Scientist: What surface does this nanobody cover on its target, a bacterial DUF427 domain-containing protein?

The target sequence is MKAIWNNKVIAQSNNTVLVQGNEYFPPDSILKEYFSMTELHTTCPLKGVASYYNINVDGDENLEGAWFYPNPKPGYENISNYVAFWNGIKIEHD

The starting nanobody is QVQLQESGGGLVQAGGSLRLSCAASGSISSFNGMGWYRQAPGKQREFVAISGRRANYYAGSVKGRFTISRDNAKNTVYLQMNSLEPEDTAVYYCNVEDPQGNYWGQGTQVTVSA

The two are predicted to dock like this:
Amino acid sequence: MKAIWNNKVIAQSNNTVLVQGNEYFPPDSILKEYFSMTELHTTCPLKGVASYYNINVDGDENLEGAWFYPNPKPGYENISNYVAFWNGIKIEHD
Amino acid sequence: QVQLQESGGGLVQAGGSLRLSCAASGSISSFNGMGWYRQAPGKQREFVAISGRRANYYAGSVKGRFTISRDNAKNTVYLQMNSLEPEDTAVYYCNVEDPQGNYWGQGTQVTVSA
């Protein structure tokens, strides 16, 4: 499975986890040079507090384009620090 | 838990315009993206446009021809499709992207005749 922005693979793994319609990529599968932290946090009643990355590929930004749960609530430990994508970031299935 | 009601699809001649609407109801957070994907026969579903918190994003193939807009009071997203081409023929799916879940409509057919 691949995540793609501006024609570049920004994450790739065979070990993604599908949770509530979103593919969650292992934290070691992202190409960190394309990611930067934001100050945005949101609260999911089921999963806990999400943190967000900005994505930048060759100057093409996708603001708050990815999220992860560093401390997920019970029942969601399997996606701790796993990264999901939105805002038109392409998820390519194998 | 989330219901999406699409409308506005149909048959149009090349060069014409259509406006799609999608109203969301049910349990979604105030922090979500609303947008559109499409699927032509024999092809994978592809991104069209999304109205996110910070910005709107478009697929390259529709940039400049399609415009996404949003009415947060109605939880409704619109897709204005101008200068339609036969290659735009597809089932258009409403999508709500929410960190709590990812939700899809049933789709509305858009057919562009030469």

Colleague: It covers strands and loops around target Trp86 and Asn87, including acidic Glu64 and basic Lys47. All structures and binding effects here are computed, not measured. Numbering is sequential along each chain, without an antibody scheme.

Scientist: Call the best design so far the template. The first candidate combines p.Asp98Phe and p.Asn102Asp in CDR3. Asp98 grazes target Asn22 and Trp86, while Asn102 hydrogen-bonds to the target backbone at Gln20 and Gly21. What happens?

Colleague: Predicted binding is much weaker, with no reliable placement on the target. Added bulk or the relocated charge could be responsible, but the two mutations cannot be separated here.

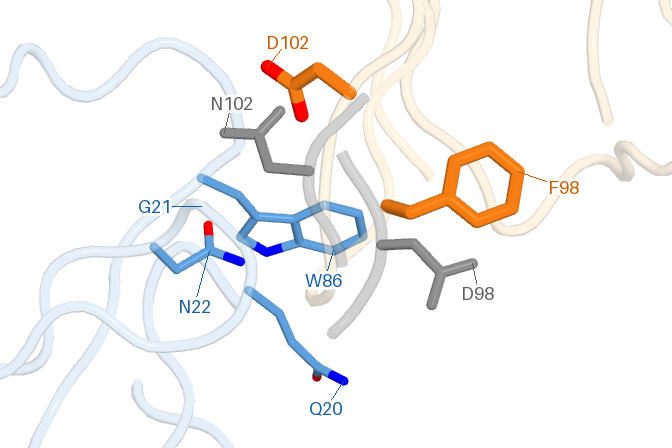
Binder p.Asp98Phe and p.Asn102Asp with target Gln20, Gly21, Asn22 and Trp86, showing old side chains in gray, new ones in orange and target residues in blue. In every panel, a dashed line is a polar contact in that particular model; the text follows the consensus of the predictions, so the two can differ.

Scientist: What about p.Phe31Gly in CDR1? The ring rests against target Leu40, Thr42, Tyr52 and Trp86.

Colleague: The predicted effect is negative. Glycine only brushes Trp86. Binder Arg53 and Pro99 pick up contacts with Leu40 and Tyr52, respectively, but apparently cannot make up for the ring.

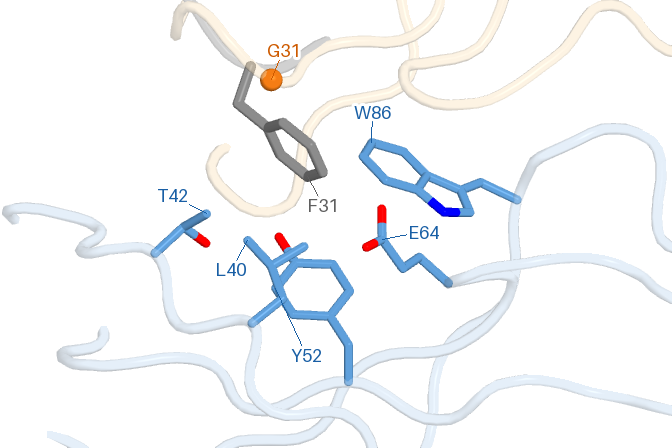
Binder p.Phe31Gly with target Leu40, Thr42, Tyr52 and Trp86.

Scientist: In CDR2, Tyr57 lies against target Trp5, Asn62 and Asn87 and hydrogen-bonds to the backbone of Leu63. How does p.Tyr57Glu fare?

Colleague: Predicted binding is far weaker, and no convincing complex emerges. Tyrosine offers a broad ring and a hydrogen-bond donor, which glutamate probably cannot replace.

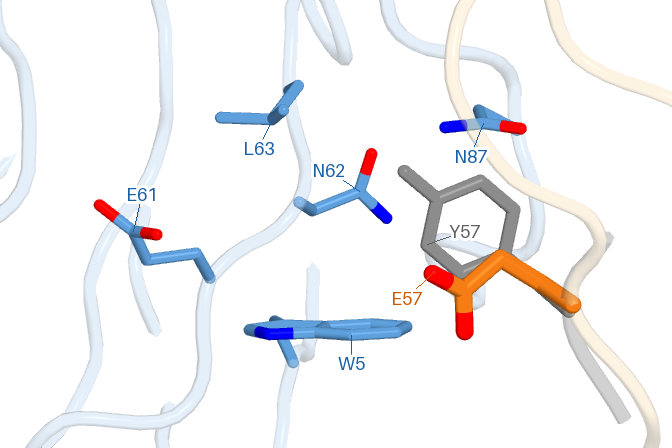
Binder p.Tyr57Glu with target Trp5, Asn62, Leu63 and Asn87.

Scientist: Arg54, in the same loop, contacts target Leu63 and forms a salt bridge with Glu64. What does p.Arg54Ser do?

Colleague: Predicted binding is about the same, so the template stays. Serine keeps the Leu63 contact and hydrogen-bonds to Glu64, while binder Arg53 trades its own Glu64 salt bridge for contact with target Leu40. The new interactions may offset the lost ones.

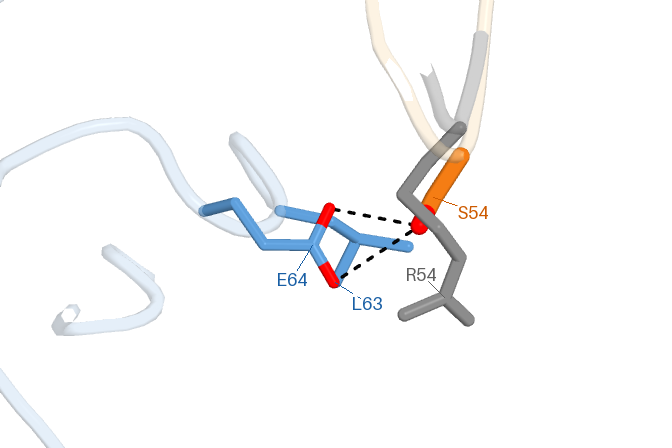
Binder p.Arg54Ser with target Leu63 and Glu64.

Scientist: And p.Gly52Ile? This CDR2 glycine only just reaches target Asn87.

Colleague: The predicted effect is strongly negative. The nanobody has no dependable pose, perhaps because a branched side chain lacks room or the loop needs glycine's backbone freedom.

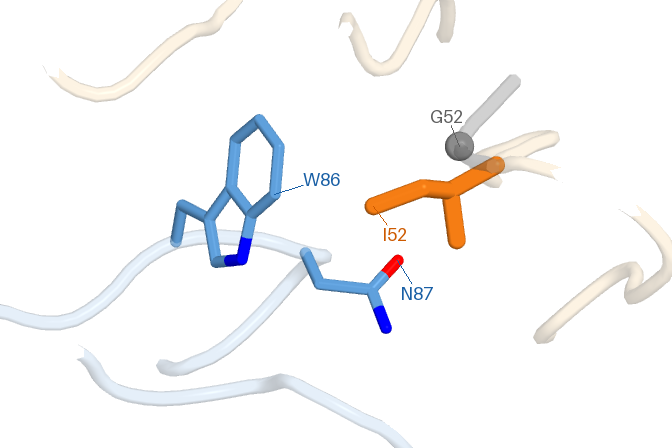
Binder p.Gly52Ile with target Trp86 and Asn87.

Scientist: The next candidate carries p.Phe31Arg, replacing the ring that meets target Leu40, Thr42, Tyr52 and Trp86. How does it compare?

Colleague: Predicted binding is weaker. Arginine makes only glancing contact with Leu40, Thr42 and Trp86, suggesting that length alone does not reproduce the ring's fit.

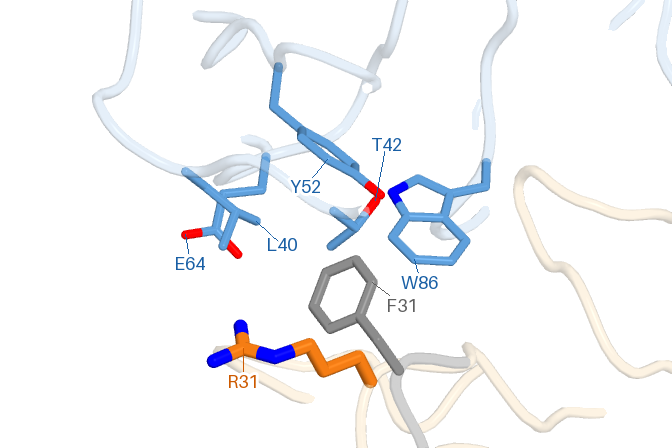
Binder p.Phe31Arg with target Leu40, Thr42, Tyr52 and Trp86.

Scientist: What does p.Gly52Leu do at the glycine skimming target Asn87?

Colleague: It makes predicted binding much weaker, leaving no trustworthy pose. Leucine branches farther from the backbone than isoleucine, so the trouble seems to be bulk or the loss of glycine, wherever the branch sits.

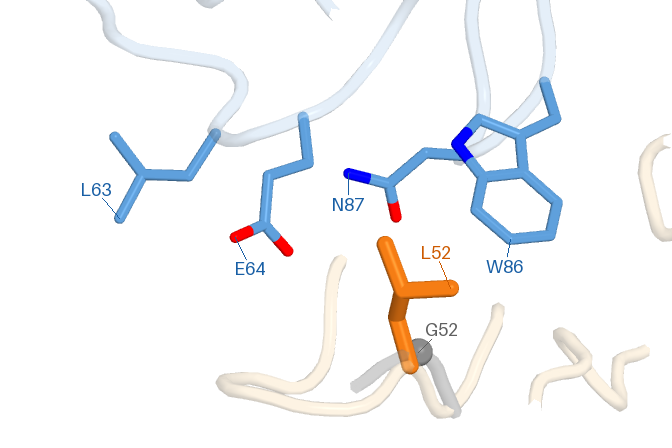
Binder p.Gly52Leu with target Leu63, Glu64, Trp86 and Asn87.

Scientist: Consider p.Gly33Ser in CDR1 with p.Pro99Asp in CDR3. Gly33 grazes target Trp86. Pro99 leans on that ring, and its backbone hydrogen-bonds to target Lys47 and Tyr69.

Colleague: The pair has a large negative predicted effect, and the bound arrangement is uncertain. Glycine and proline both shape loops, so either mutation might disturb the fit around Trp86.

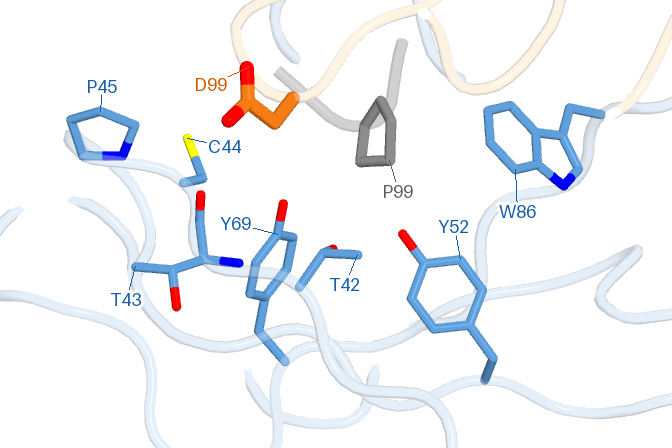
Binder p.Pro99Asp, laid onto the template's pose, with target Thr42, Cys44, Tyr52, Tyr69 and Trp86.

Scientist: How about p.Arg54Glu, at the arginine touching target Leu63 and paired with Glu64?

Colleague: Predicted binding is far weaker, without a credible pose. Since serine is tolerated, repulsion from Glu64 is a likelier cause than simply losing the salt bridge.

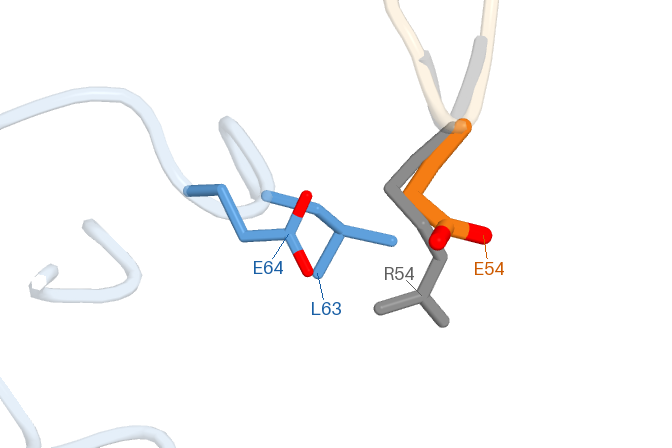
Binder p.Arg54Glu with target Leu63 and Glu64.

Scientist: And p.Asp98Leu alone, where the aspartate lightly touches target Asn22 and Trp86?

Colleague: The predicted effect is negative, and the placement is unreliable. Those faint contacts do not explain it, though aspartate may help shape CDR3. The starting design remains the template.

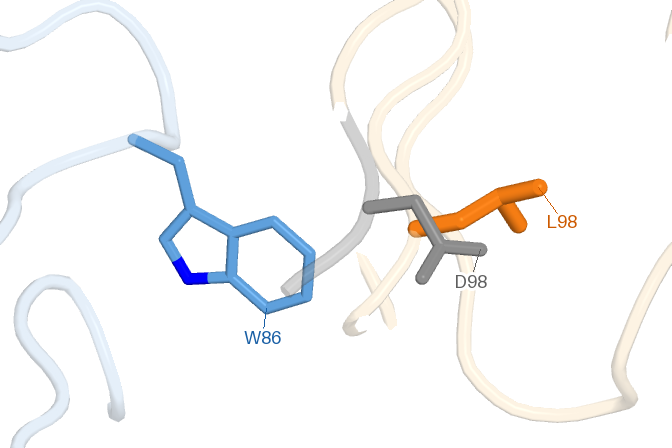
Binder p.Asp98Leu with target Trp86.

Scientist: Another CDR3 candidate pairs p.Glu97Gln with p.Gln100Asp. Glu97 sits against target Trp86 and hydrogen-bonds to the Asn87 backbone. Gln100 touches target Cys44 and Pro45, and its backbone bonds to Lys47. What follows?

Colleague: Predicted binding is stronger, and this becomes the template. Gln97 keeps the Trp86 contact and hydrogen-bonds to target Asn22 and the Phe85 backbone, while Asp100 retains only Cys44. The binder backbone gains a bond from Asp98 to target Asn22 and loses that from Pro99 to target Tyr69. Glutamine's ability to donate hydrogen bonds may help, but neither mutation can take sole credit.

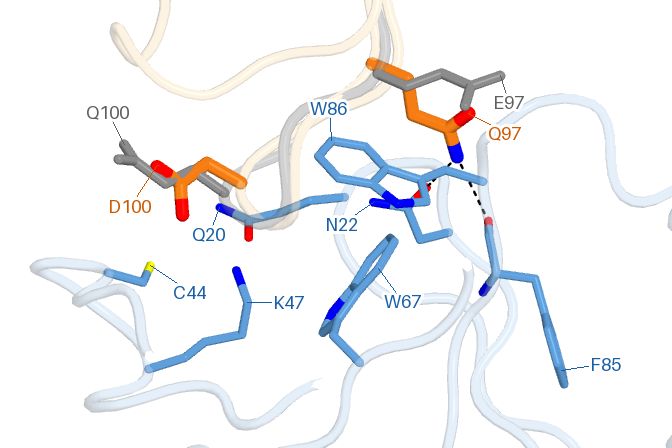
Binder p.Glu97Gln and p.Gln100Asp with target Asn22, Cys44, Lys47, Phe85 and Trp86.

Scientist: On this template, Arg54 still meets target Leu63 and Glu64. What comes of p.Arg54Ile?

Colleague: The predicted effect is roughly neutral, so arginine stays. Isoleucine touches only Leu63, and binder Phe31 loses contact with target Leu40 and Tyr52. Again, this salt bridge looks dispensable.

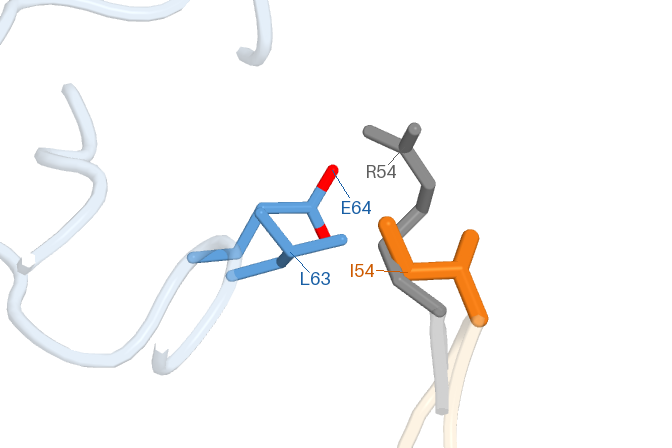
Binder p.Arg54Ile with target Leu63 and Glu64.

Scientist: What about p.Phe31Lys, with the template's ring against target Leu40, Thr42, Tyr52 and Trp86?

Colleague: Predicted binding is essentially unchanged, and Phe31 is retained. Lysine keeps only Thr42, so the contacts do not explain the tolerance. The revised CDR3 might lessen reliance on the ring, but glycine and arginine belong to a different template, which clouds the comparison.

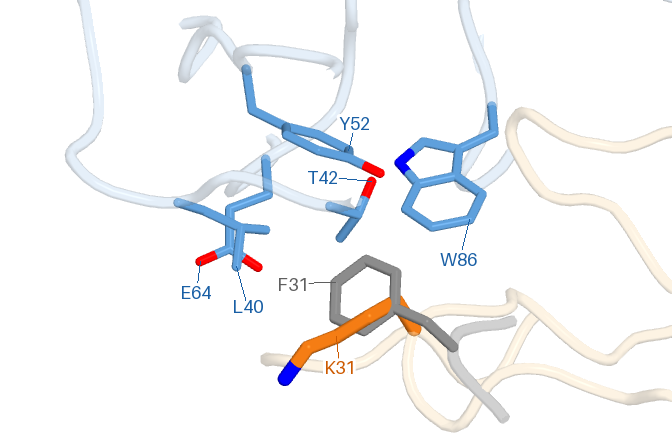
Binder p.Phe31Lys with target Leu40, Thr42, Tyr52 and Trp86.

Scientist: Its CDR1 neighbor Asn32 has only marginal contact with target Trp86. How does p.Asn32Ala fare?

Colleague: The predicted effect is strongly positive, and Ala32 joins the template. Alanine also just brushes Trp86. The backbone of binder Asp100 gains a hydrogen bond to target Gln20, while binder Phe31 leaves target Leu40 and Tyr52. These changes hardly account for so large a gain; a smaller side chain may let the loops settle better.

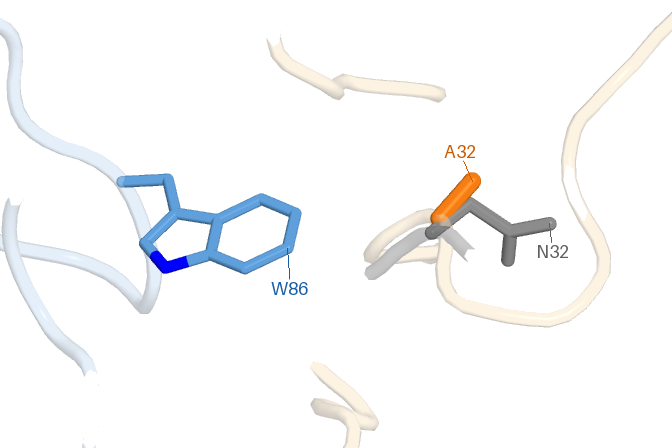
Binder p.Asn32Ala with target Trp86.

Scientist: In CDR2, Ile50 rests on target Asn87. What does p.Ile50Val give?

Colleague: Stronger predicted binding, so Val50 is carried forward. It keeps the same Asn87 contact, leaving the reason unclear. Perhaps the shorter branched side chain fits more easily.

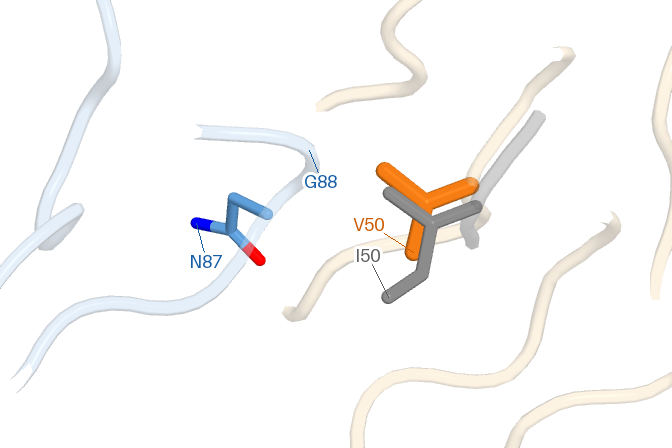
Binder p.Ile50Val with target Asn87 and Gly88.

Scientist: Take p.Phe31His with p.Pro99Phe. Phe31 now touches target Thr42 and Trp86, while Pro99 contacts target Trp67 and bonds through its backbone to Lys47. What happens?

Colleague: Predicted binding is much weaker, so the template stands. His31 keeps only Thr42. Phe99 spreads over target Thr42, Thr43, Cys44 and Trp67, and its backbone bonds to Tyr69 instead of Lys47. Losing proline's rigidity or the Trp86 contact may outweigh the extra packing, though neither mutation is isolated.

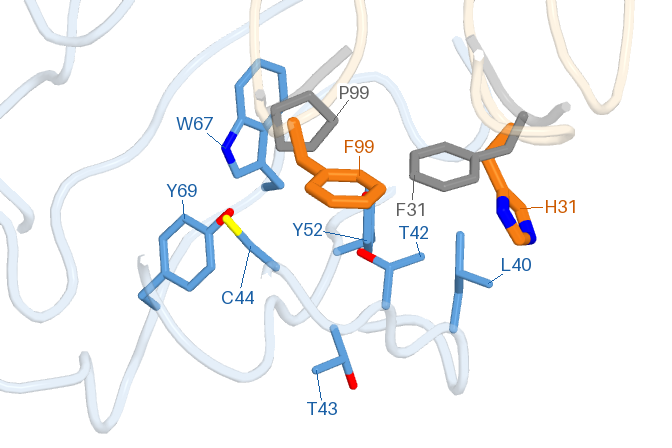
Binder p.Phe31His and p.Pro99Phe with target Thr42, Thr43, Cys44, Trp67 and Tyr69.

Scientist: Which design is best overall?

Colleague: The one carrying p.Asn32Ala, p.Ile50Val, p.Glu97Gln and p.Gln100Asp. Its predicted binding is far stronger than the starting nanobody's, and its interface is modelled with confidence.

Its sequence is QVQLQESGGGLVQAGGSLRLSCAASGSISSFAGMGWYRQAPGKQREFVAVSGRRANYYAGSVKGRFTISRDNAKNTVYLQMNSLEPEDTAVYYCNVQDPDGNYWGQGTQVTVSA

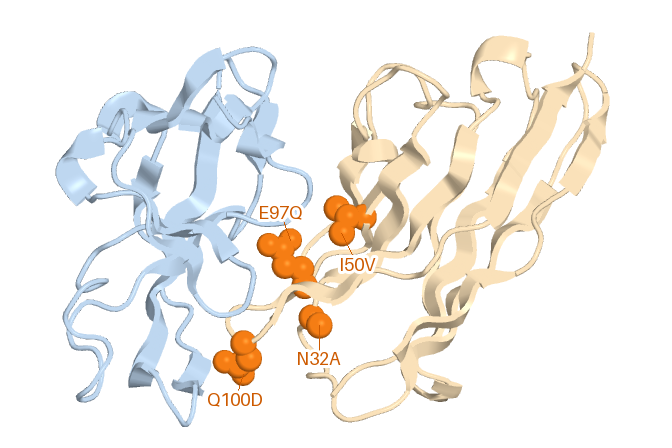
The final complex, with the target in pale blue, the binder in pale orange and side chains that differ from the start as orange spheres.

Scientist: So what does this target want from a binder?

Colleague: The predictions favor compact binder residues near target Trp86 and Asn87: alanine at 32, valine at 50 and glycine at 52. They also favor aromatic Tyr57 against target Trp5 and Asn87. In CDR3, they favor Gln97 together with Asp100, the amide bonding to target Asn22 and Phe85, and the acid forming a salt bridge with target Lys47 in the final model.

Binder position 31 suits phenylalanine, with lysine tolerated alongside the revised CDR3. Position 54 accepts basic, small polar or hydrophobic side chains. The predictions argue against glutamate at 54 or 57, bulk at 52, a hydrophobic replacement for Asp98, and glycine or arginine at 31. Keeping Pro99 also looks prudent, though that evidence comes only from paired mutations.